# Nanobody substitutions at a helical site on XerD

The target is the bacterial site-specific recombinase XerD, possibly a single domain of it: MVTKFQKFLEKSDLSKSTVTSYVWTINHFLTQYEKIDKENLLAYKGYLIEHFKPQTVNLRLQALNKYLEFISKERLKLKFVKVQQKTSSKMLSAMQITSS

The starting binder is a 118-residue nanobody: QVKLEESGGGLVQAGGSLRLSCAASGSTSSIRLIGWFRQAPGKEREFVADISWDGKMTYYADSVKGRFTIYRDNYKNTVYLQMNSLKPEDTAVYYCNARGKNGRGEYWGQGTQVTVSS

Predicted structure:
Amino acid sequence: MVTKFQKFLEKSDLSKSTVTSYVWTINHFLTQYEKIDKENLLAYKGYLIEHFKPQTVNLRLQALNKYLEFISKERLKLKFVKVQQKTSSKMLSAMQITSS
Amino acid sequence: QVKLEESGGGLVQAGGSLRLSCAASGSTSSIRLIGWFRQAPGKEREFVADISWDGKMTYYADSVKGRFTIYRDNYKNTVYLQMNSLKPEDTAVYYCNARGKNGRGEYWGQGTQVTVSS
């Protein structure tokens, strides 16, 4: 299935680096989770939020949502996280959640 | 419950090599993914590499591809990070991280310092 997904992406005018990143994300998810359902997708989203910057989280969620479209499971698509611009709100949110 | 112990950090000149080790003990059959994150002073922790517990799949951050190799010792429940062609930008505390099945359990080591001098 992931091989078929890679071939599908290669036909879609996506850059080679984007295809690689998307395939990487799907394989990374499937290494940790046995099935594609809402519970597991939300758990993986939580993992991403805990360990990656919001822009990176959204890139990985975009990969997951594209895969869900490919396997005809659009109803499981995940909402993106808010990406704060360089504002006071972003600094306050970071101070409340992390020590960065 | 899983315990992770890192070793192998140190000071090395740019272009040099270093091998990090992460020994896992305890309920290691629950592990699905194990690997490395790093954090430089004043920066956010970033993913470096990980490997599936069965050893079949490896994942690398773009910044380390071709220079770092993650692999597993089947006999010791130990994961290694071979770091070649080291750059000053690789200077960080390196943390071992293990994750269980279906988001159950996440474990961190205490970290090992890697310093790459120019």
């Amino acid at each position: 299935m992931v091989t078929k997904f890679q071939k599908f992406l290669e036909k879609s005018d996506l850059s080679k680096s984007t295809v690689t990143s998307y395939v990487w994300t799907i394989n990374h998810f499937l290494t940790q989770y046995e099935k594609i359902d809402k519970e597991n997708l939300l758990a993986y989203k939580g993992y991403l939020i805990e360990h990656f910057k919001p822009q990176t989280v959204n890139l990985r969620l975009q990969a997951l949502n594209k895969y869900l479209e490919f396997i005809s499971k659009e109803r499981l698509k995940l909402k993106f996280v808010k990406v704060q611009q360089k504002t006071s709100s972003k600094m306050l949110s970071a101070m409340q959640i992390t020590s960065s | 419950q899983v315990k992770l112990e890192e070793s192998g950090g140190g000071l090395v000149q740019a272009g040099g090599s270093l091998r990090l080790s992460c020994a896992a003990s305890g309920s290691t059959s629950s592990i699905r993914l194990i690997g490395w994150f790093r954090q430089a002073p004043g920066k956010e922790r970033e993913f470096v590499a990980d490997i599936s517990w069965d050893g079949k799949m490896t994942y690398y951050a773009d910044s380390v591809k071709g220079r770092f190799t993650i692999y597993r010792d089947n006999y010791k429940n130990t994961v290694y990070l071979q770091m070649n062609s080291l750059k000053p930008e690789d200077t960080a505390v390196y943390y071992c991280n293990a994750r269980g099945k279906n988001g159950r359990g996440e474990y961190w080591g205490q970290g090992t310092q890697v310093t790459v001098s120019s």

The site on the target comprises W24, N27, H28, T31, Q32, N40, Y47, E50 and H51 in helices, and Y33, E34, F52 and K53 in loops. The binder's CDR1 and CDR2 face the stretch from W24 to Q32, its CDR3 runs along Q32 to E34 and reaches Y47 and H51, and its framework meets H51 to K53. Residues are numbered sequentially along each chain, not by an antibody scheme. All structures and binding effects described here come from a prediction model, and none from laboratory measurement.

## CDR3 at target E34 and H51

The first mutant combines the CDR3 substitutions K101R and R104K, and it ranks higher than the starting design. Binder position 101 forms a salt bridge with target E34 as either lysine or arginine, while position 104 has no steady contact in either form. Arginine's broad guanidinium group may pair better with the carboxylate, but the effects of the two substitutions cannot be separated. Both are carried forward.

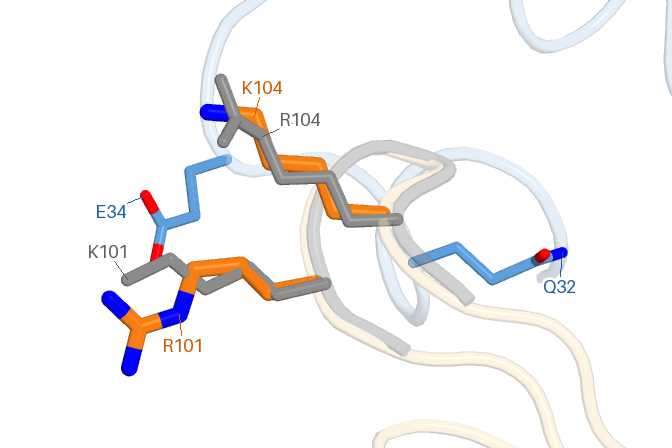
K101R and R104K with target Q32 and E34, showing old side chains in gray, new ones in orange and target residues in blue. Here and below, any dashes link polar atoms that lie close in one sampled model; the text counts only contacts that most of the models share.

E106S, also in CDR3, gives a predicted loss against the best design so far. The binder's glutamate hydrogen-bonds to target H51 but lies close to the like charge of target E50. Serine makes no steady contact, which suggests that the hydrogen bond is worth more than relief from the repulsion. E106 stays.

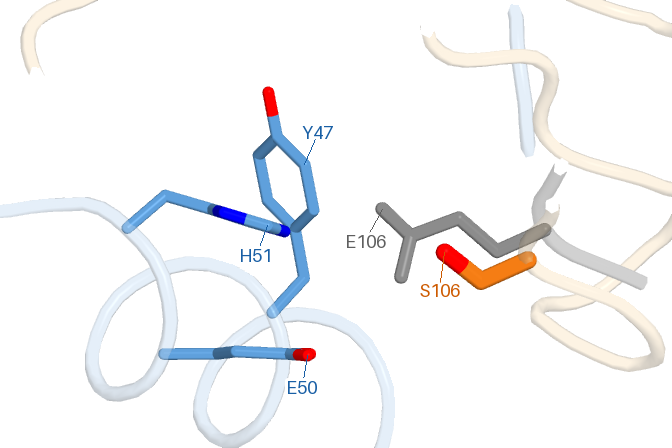
E106S with target Y47, E50 and H51.

The R101F mutant underperforms in silico. Phenylalanine lies against target Q32, Y33 and E34 but cannot form arginine's salt bridge. Beside an acidic loop residue, the added packing appears to be a poor exchange for a complementary charge, and R101 is retained.

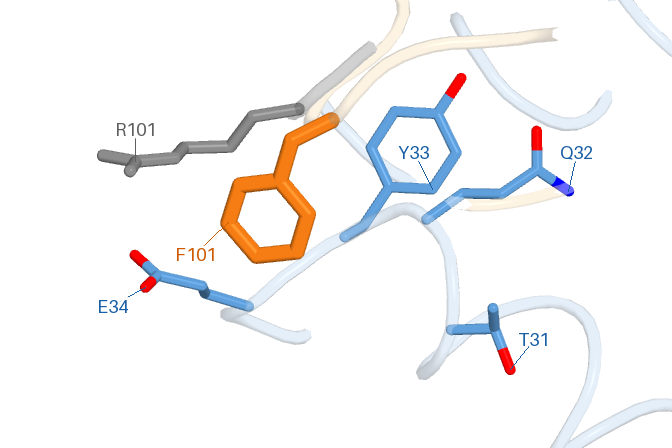
R101F with target T31, Q32, Y33 and E34.

## CDR2 and CDR3 around target N27 to N40

M57R in CDR2 leaves the ranking essentially unchanged. Methionine rests on target N27, whereas arginine only grazes N27 and T31. The methionine contact therefore seems to contribute little, although with nothing gained the design keeps it.

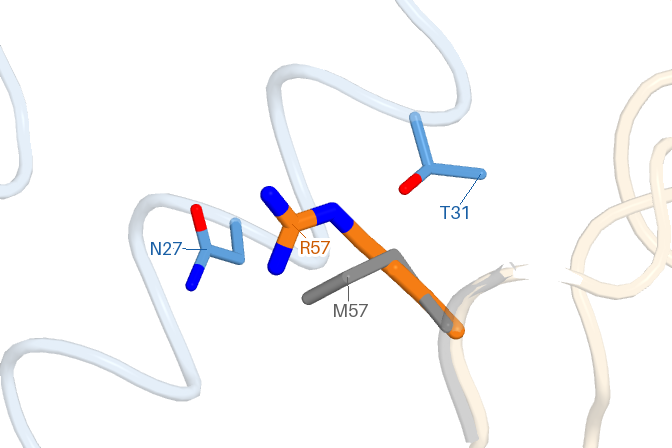
M57R with target N27 and T31.

With N102Y in CDR3, the binder is predicted to bind more weakly. Asparagine hydrogen-bonds to both the backbone and the side chain of target E34. Tyrosine keeps the backbone-to-backbone bond with target Q32 and the packing on target Y33, and it reaches N40, but the bonds to E34 disappear. The compact amide probably fits this loop's polar groups in a way the ring cannot, so N102 remains.

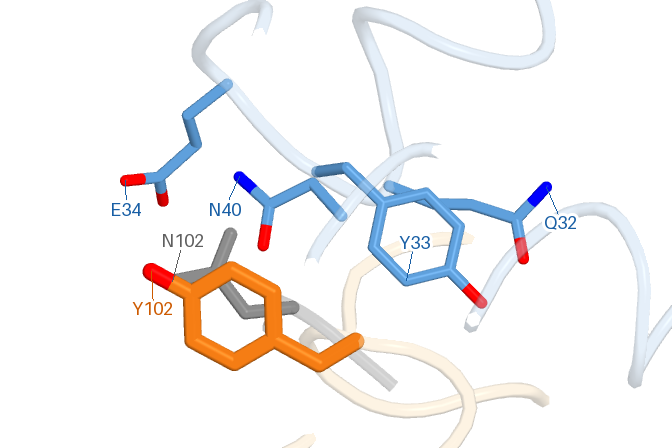
N102Y with target Q32, Y33, E34 and N40.

## CDR1 and CDR2 along target W24 to Q32

The CDR1 substitution L33Q produces a large predicted loss and is discarded. The binder's leucine sits against target H28, T31 and Q32, while the glutamine mutant cannot be placed on the target with confidence. Although those target residues are polar, their ring and carbon surfaces may need a nonpolar partner. Without a reliable structure, that explanation is tentative.

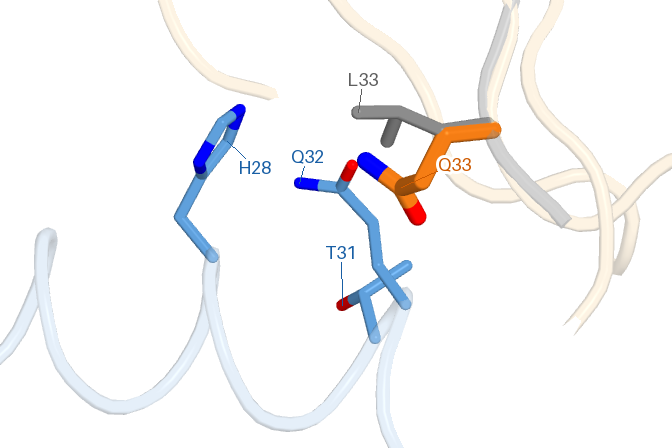
L33Q with target H28, T31 and Q32, the mutant superimposed on the earlier design's pose.

S52D in CDR2 ranks far lower than the best design so far. Serine only brushes target T31, and aspartate presses against it, while elsewhere binder N102 loses a hydrogen bond to target E34. A larger, charged group with no positive partner may be costly here and may shift the binder slightly. Serine is kept.

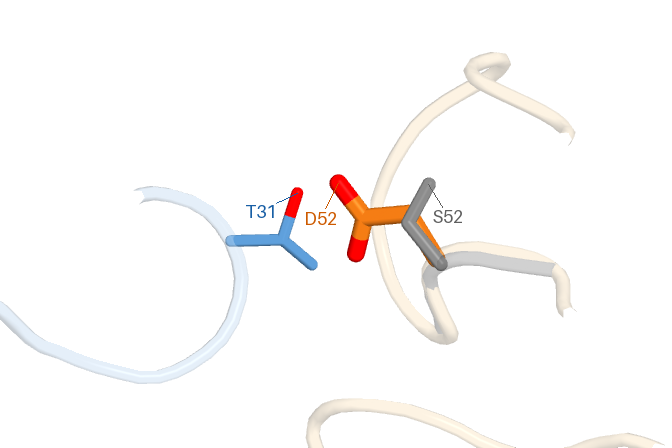
S52D with target T31.

Y59L, in the same loop, is predicted to bind much worse. Tyrosine covers target W24, N27 and H28 and hydrogen-bonds to T31 and the N27 backbone. Leucine touches only target W24 and F52, and the bond from framework R45 to target H51 is also lost. The branched side chain seems unable to replace a flat ring along this helix, and it is not adopted.

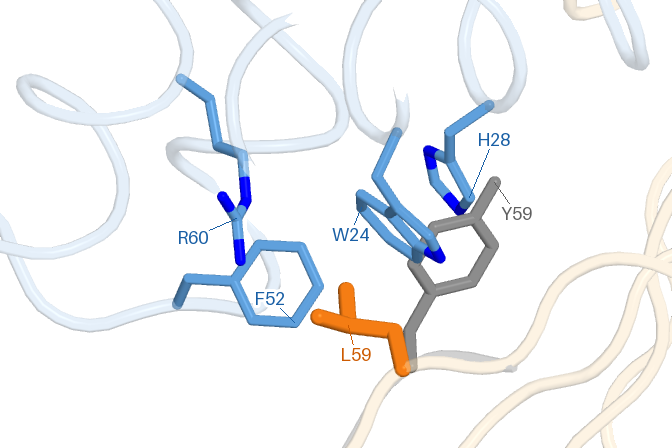
Y59L with target W24, H28, F52 and R60, the earlier binder superimposed on the new pose.

Pairing D54S with M57E in CDR2 brings a predicted loss, and neither is carried forward. Binder position 54 has no steady contact before or after. Glutamate at 57 makes only slight contact with target N27, and binder R45 again loses its bond to target H51. Arginine also loosens the N27 contact without penalty, so that change alone is an unlikely explanation. The new negative charge or the substitution at 54 could be responsible.

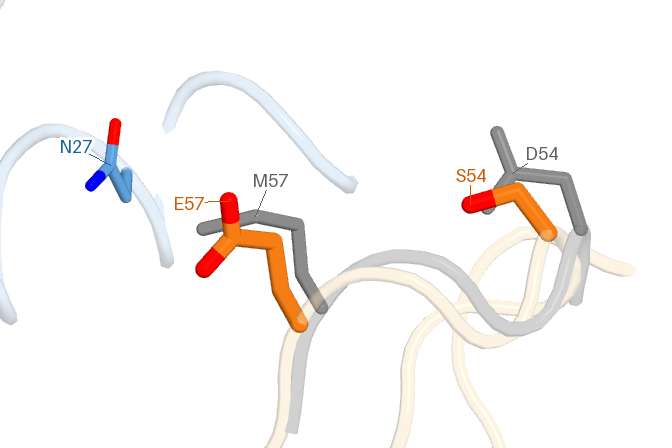
D54S and M57E with target N27.

## CDR3 beside target Q32 and Y33

The G103V mutant underperforms by a wide margin in silico. The binder's glycine is only in light contact with target Q32 and Y33, yet with valine no reliable complex is obtained. Glycine may allow a backbone conformation or a close approach that a branched residue prevents, next to the hydrogen bonds of binder N102. G103 stays.

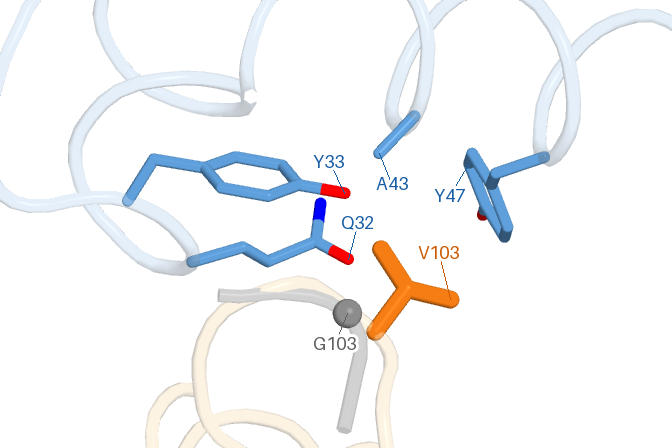
G103V with target Q32, Y33, A43 and Y47.

## Binder positions 33 and 59 on the target helix

L33Y in CDR1 ranks far lower and is set aside. As with glutamine, the binder has no dependable placement once the leucine against target H28, T31 and Q32 is replaced. Tyrosine may be too bulky for the space, and the two results together suggest a preference for a modestly sized aliphatic residue.

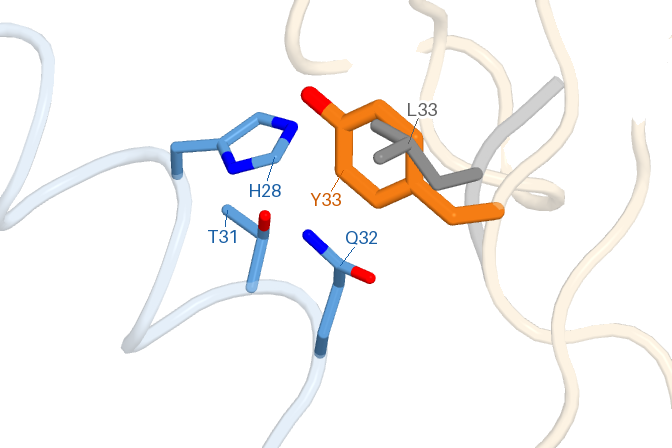
Binder L33Y with target H28, T31 and Q32.

Y59F in CDR2 is predicted to bind more tightly and becomes the best design so far. Phenylalanine preserves the packing on target W24, N27 and H28 while giving up tyrosine's hydrogen bonds. Taken with the leucine result, this points to the ring as the useful feature, and the hydroxyl may not repay the cost of shedding water. The bond between binder R45 and target H51 disappears here too, so its absence is unlikely to explain the earlier losses by itself.

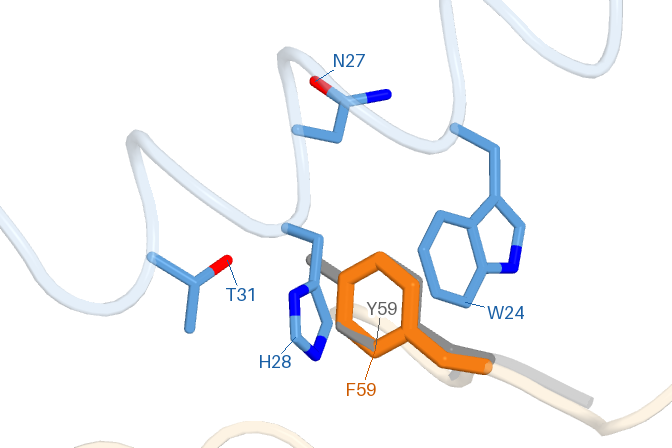
Y59F with target W24, N27, H28 and T31.

A mutant carrying F59Q in CDR2 and R101Y in CDR3 is predicted to bind worse. Glutamine still touches target W24 but leaves N27 and H28, hydrogen-bonding instead to target Y47 and R60. Tyrosine at 101 trades the salt bridge for packing on target Q32, Y33 and E34.

The surrounding interface also shifts. Binder M57 gains contact with target W24 and H28, binder F47 leaves W24, and the hydrogen bonds from binder D50 to target H28 and from binder R99 to target Q32 are lost. Both substitutions remove features favored earlier, so the loss cannot be assigned to either, and neither is kept.

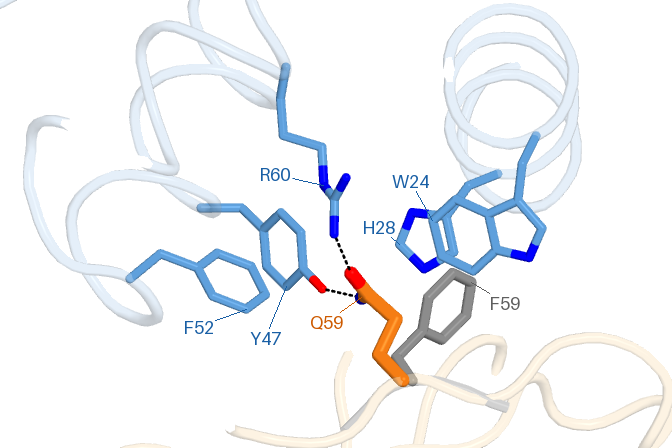
F59Q with target W24, H28, Y47, F52 and R60, the earlier binder superimposed on the new pose.

L33I in CDR1 yields a predicted gain and is carried forward. Where leucine contacts target H28, T31 and Q32, isoleucine contacts only Q32, and binder F59 now packs against T31 as well. The altered branching may let the neighboring ring settle on the helix while keeping position 33 nonpolar.

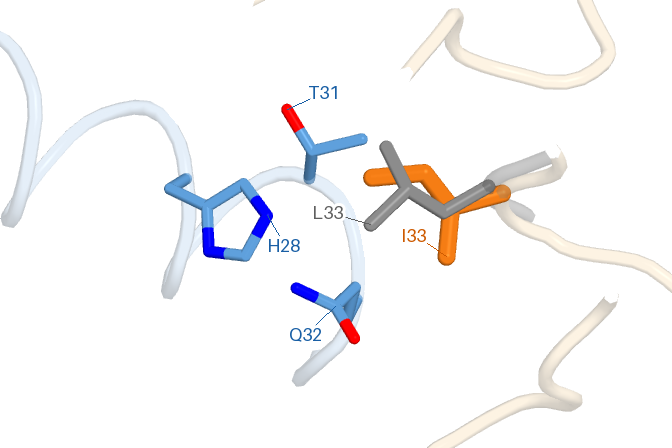
L33I with target H28, T31 and Q32.

## Contacts with the target loop and helix

N102Y, now tested alongside binder I33 and F59, ranks far lower than the best design so far. Tyrosine again retains the backbone bond to target Q32 and the packing on target Y33 but forfeits asparagine's hydrogen bonds to E34. This time it also lacks the N40 contact. Losses in both backgrounds support keeping asparagine.

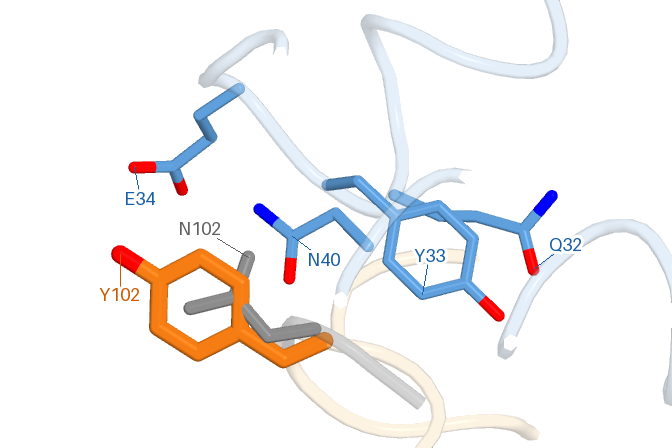
N102Y with target Q32, Y33, E34 and N40.

Together, I33Q in CDR1 and F59L in CDR2 cause a large predicted loss and are rejected. They remove the isoleucine on target Q32 and the ring spanning target W24, N27, H28 and T31, and the binder's position becomes uncertain. Glutamine at 33 and leucine at 59 each fare poorly alone in an earlier background, so both probably contribute.

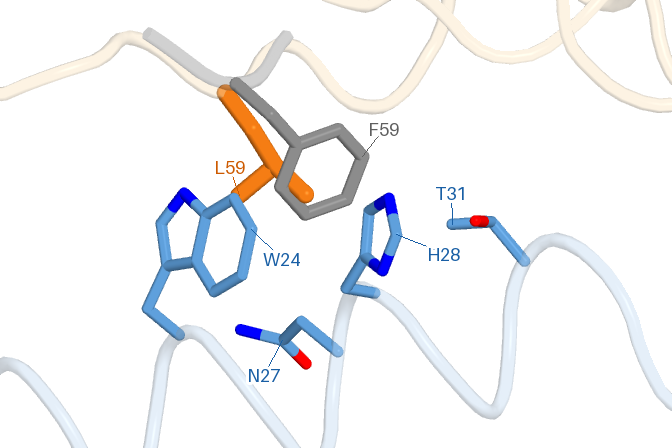
F59L with target W24, N27, H28 and T31.

## The resulting design

The best design overall carries L33I, Y59F, K101R and R104K. It ranks far higher than the starting design, and its interface is predicted with confidence.

Its sequence is: QVKLEESGGGLVQAGGSLRLSCAASGSTSSIRIIGWFRQAPGKEREFVADISWDGKMTFYADSVKGRFTIYRDNYKNTVYLQMNSLKPEDTAVYYCNARGRNGKGEYWGQGTQVTVSS

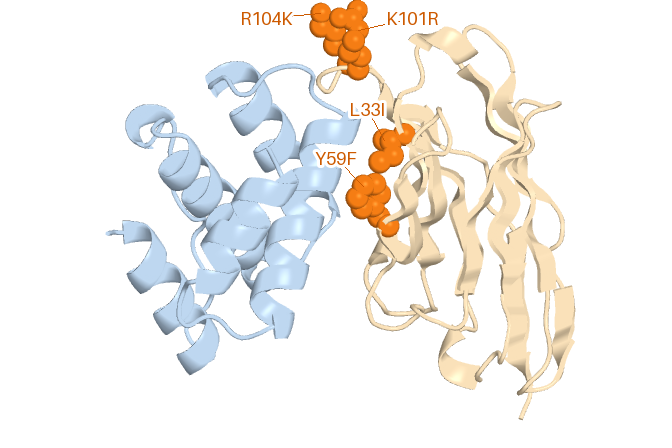
The whole final complex, with the target in pale blue, the binder in pale orange and side chains that differ from the start as orange spheres.

## What the site favors

Along the target helix from W24 to Q32, the predictions favor an aromatic ring at binder position 59, preferably phenylalanine, and an aliphatic residue at 33, preferably isoleucine. At target E34 they favor a positive charge at binder position 101 and a hydrogen-bonding asparagine at 102, followed by glycine at 103. Binder E106 is worth retaining for its bond to target H51, despite the nearby E50.

Binder D50 and R99 supply hydrogen bonds to target H28 and Q32, and framework F37, F47 and W108 pack against target H51, F52 and W24, although none of these binder positions is tested by substitution. Binder position 57 tolerates arginine as well as methionine.

The predictions argue against glutamine or tyrosine at binder position 33, aspartate at 52, leucine at 59, valine at 103, and aromatic residues that displace the polar contacts at 101 and 102.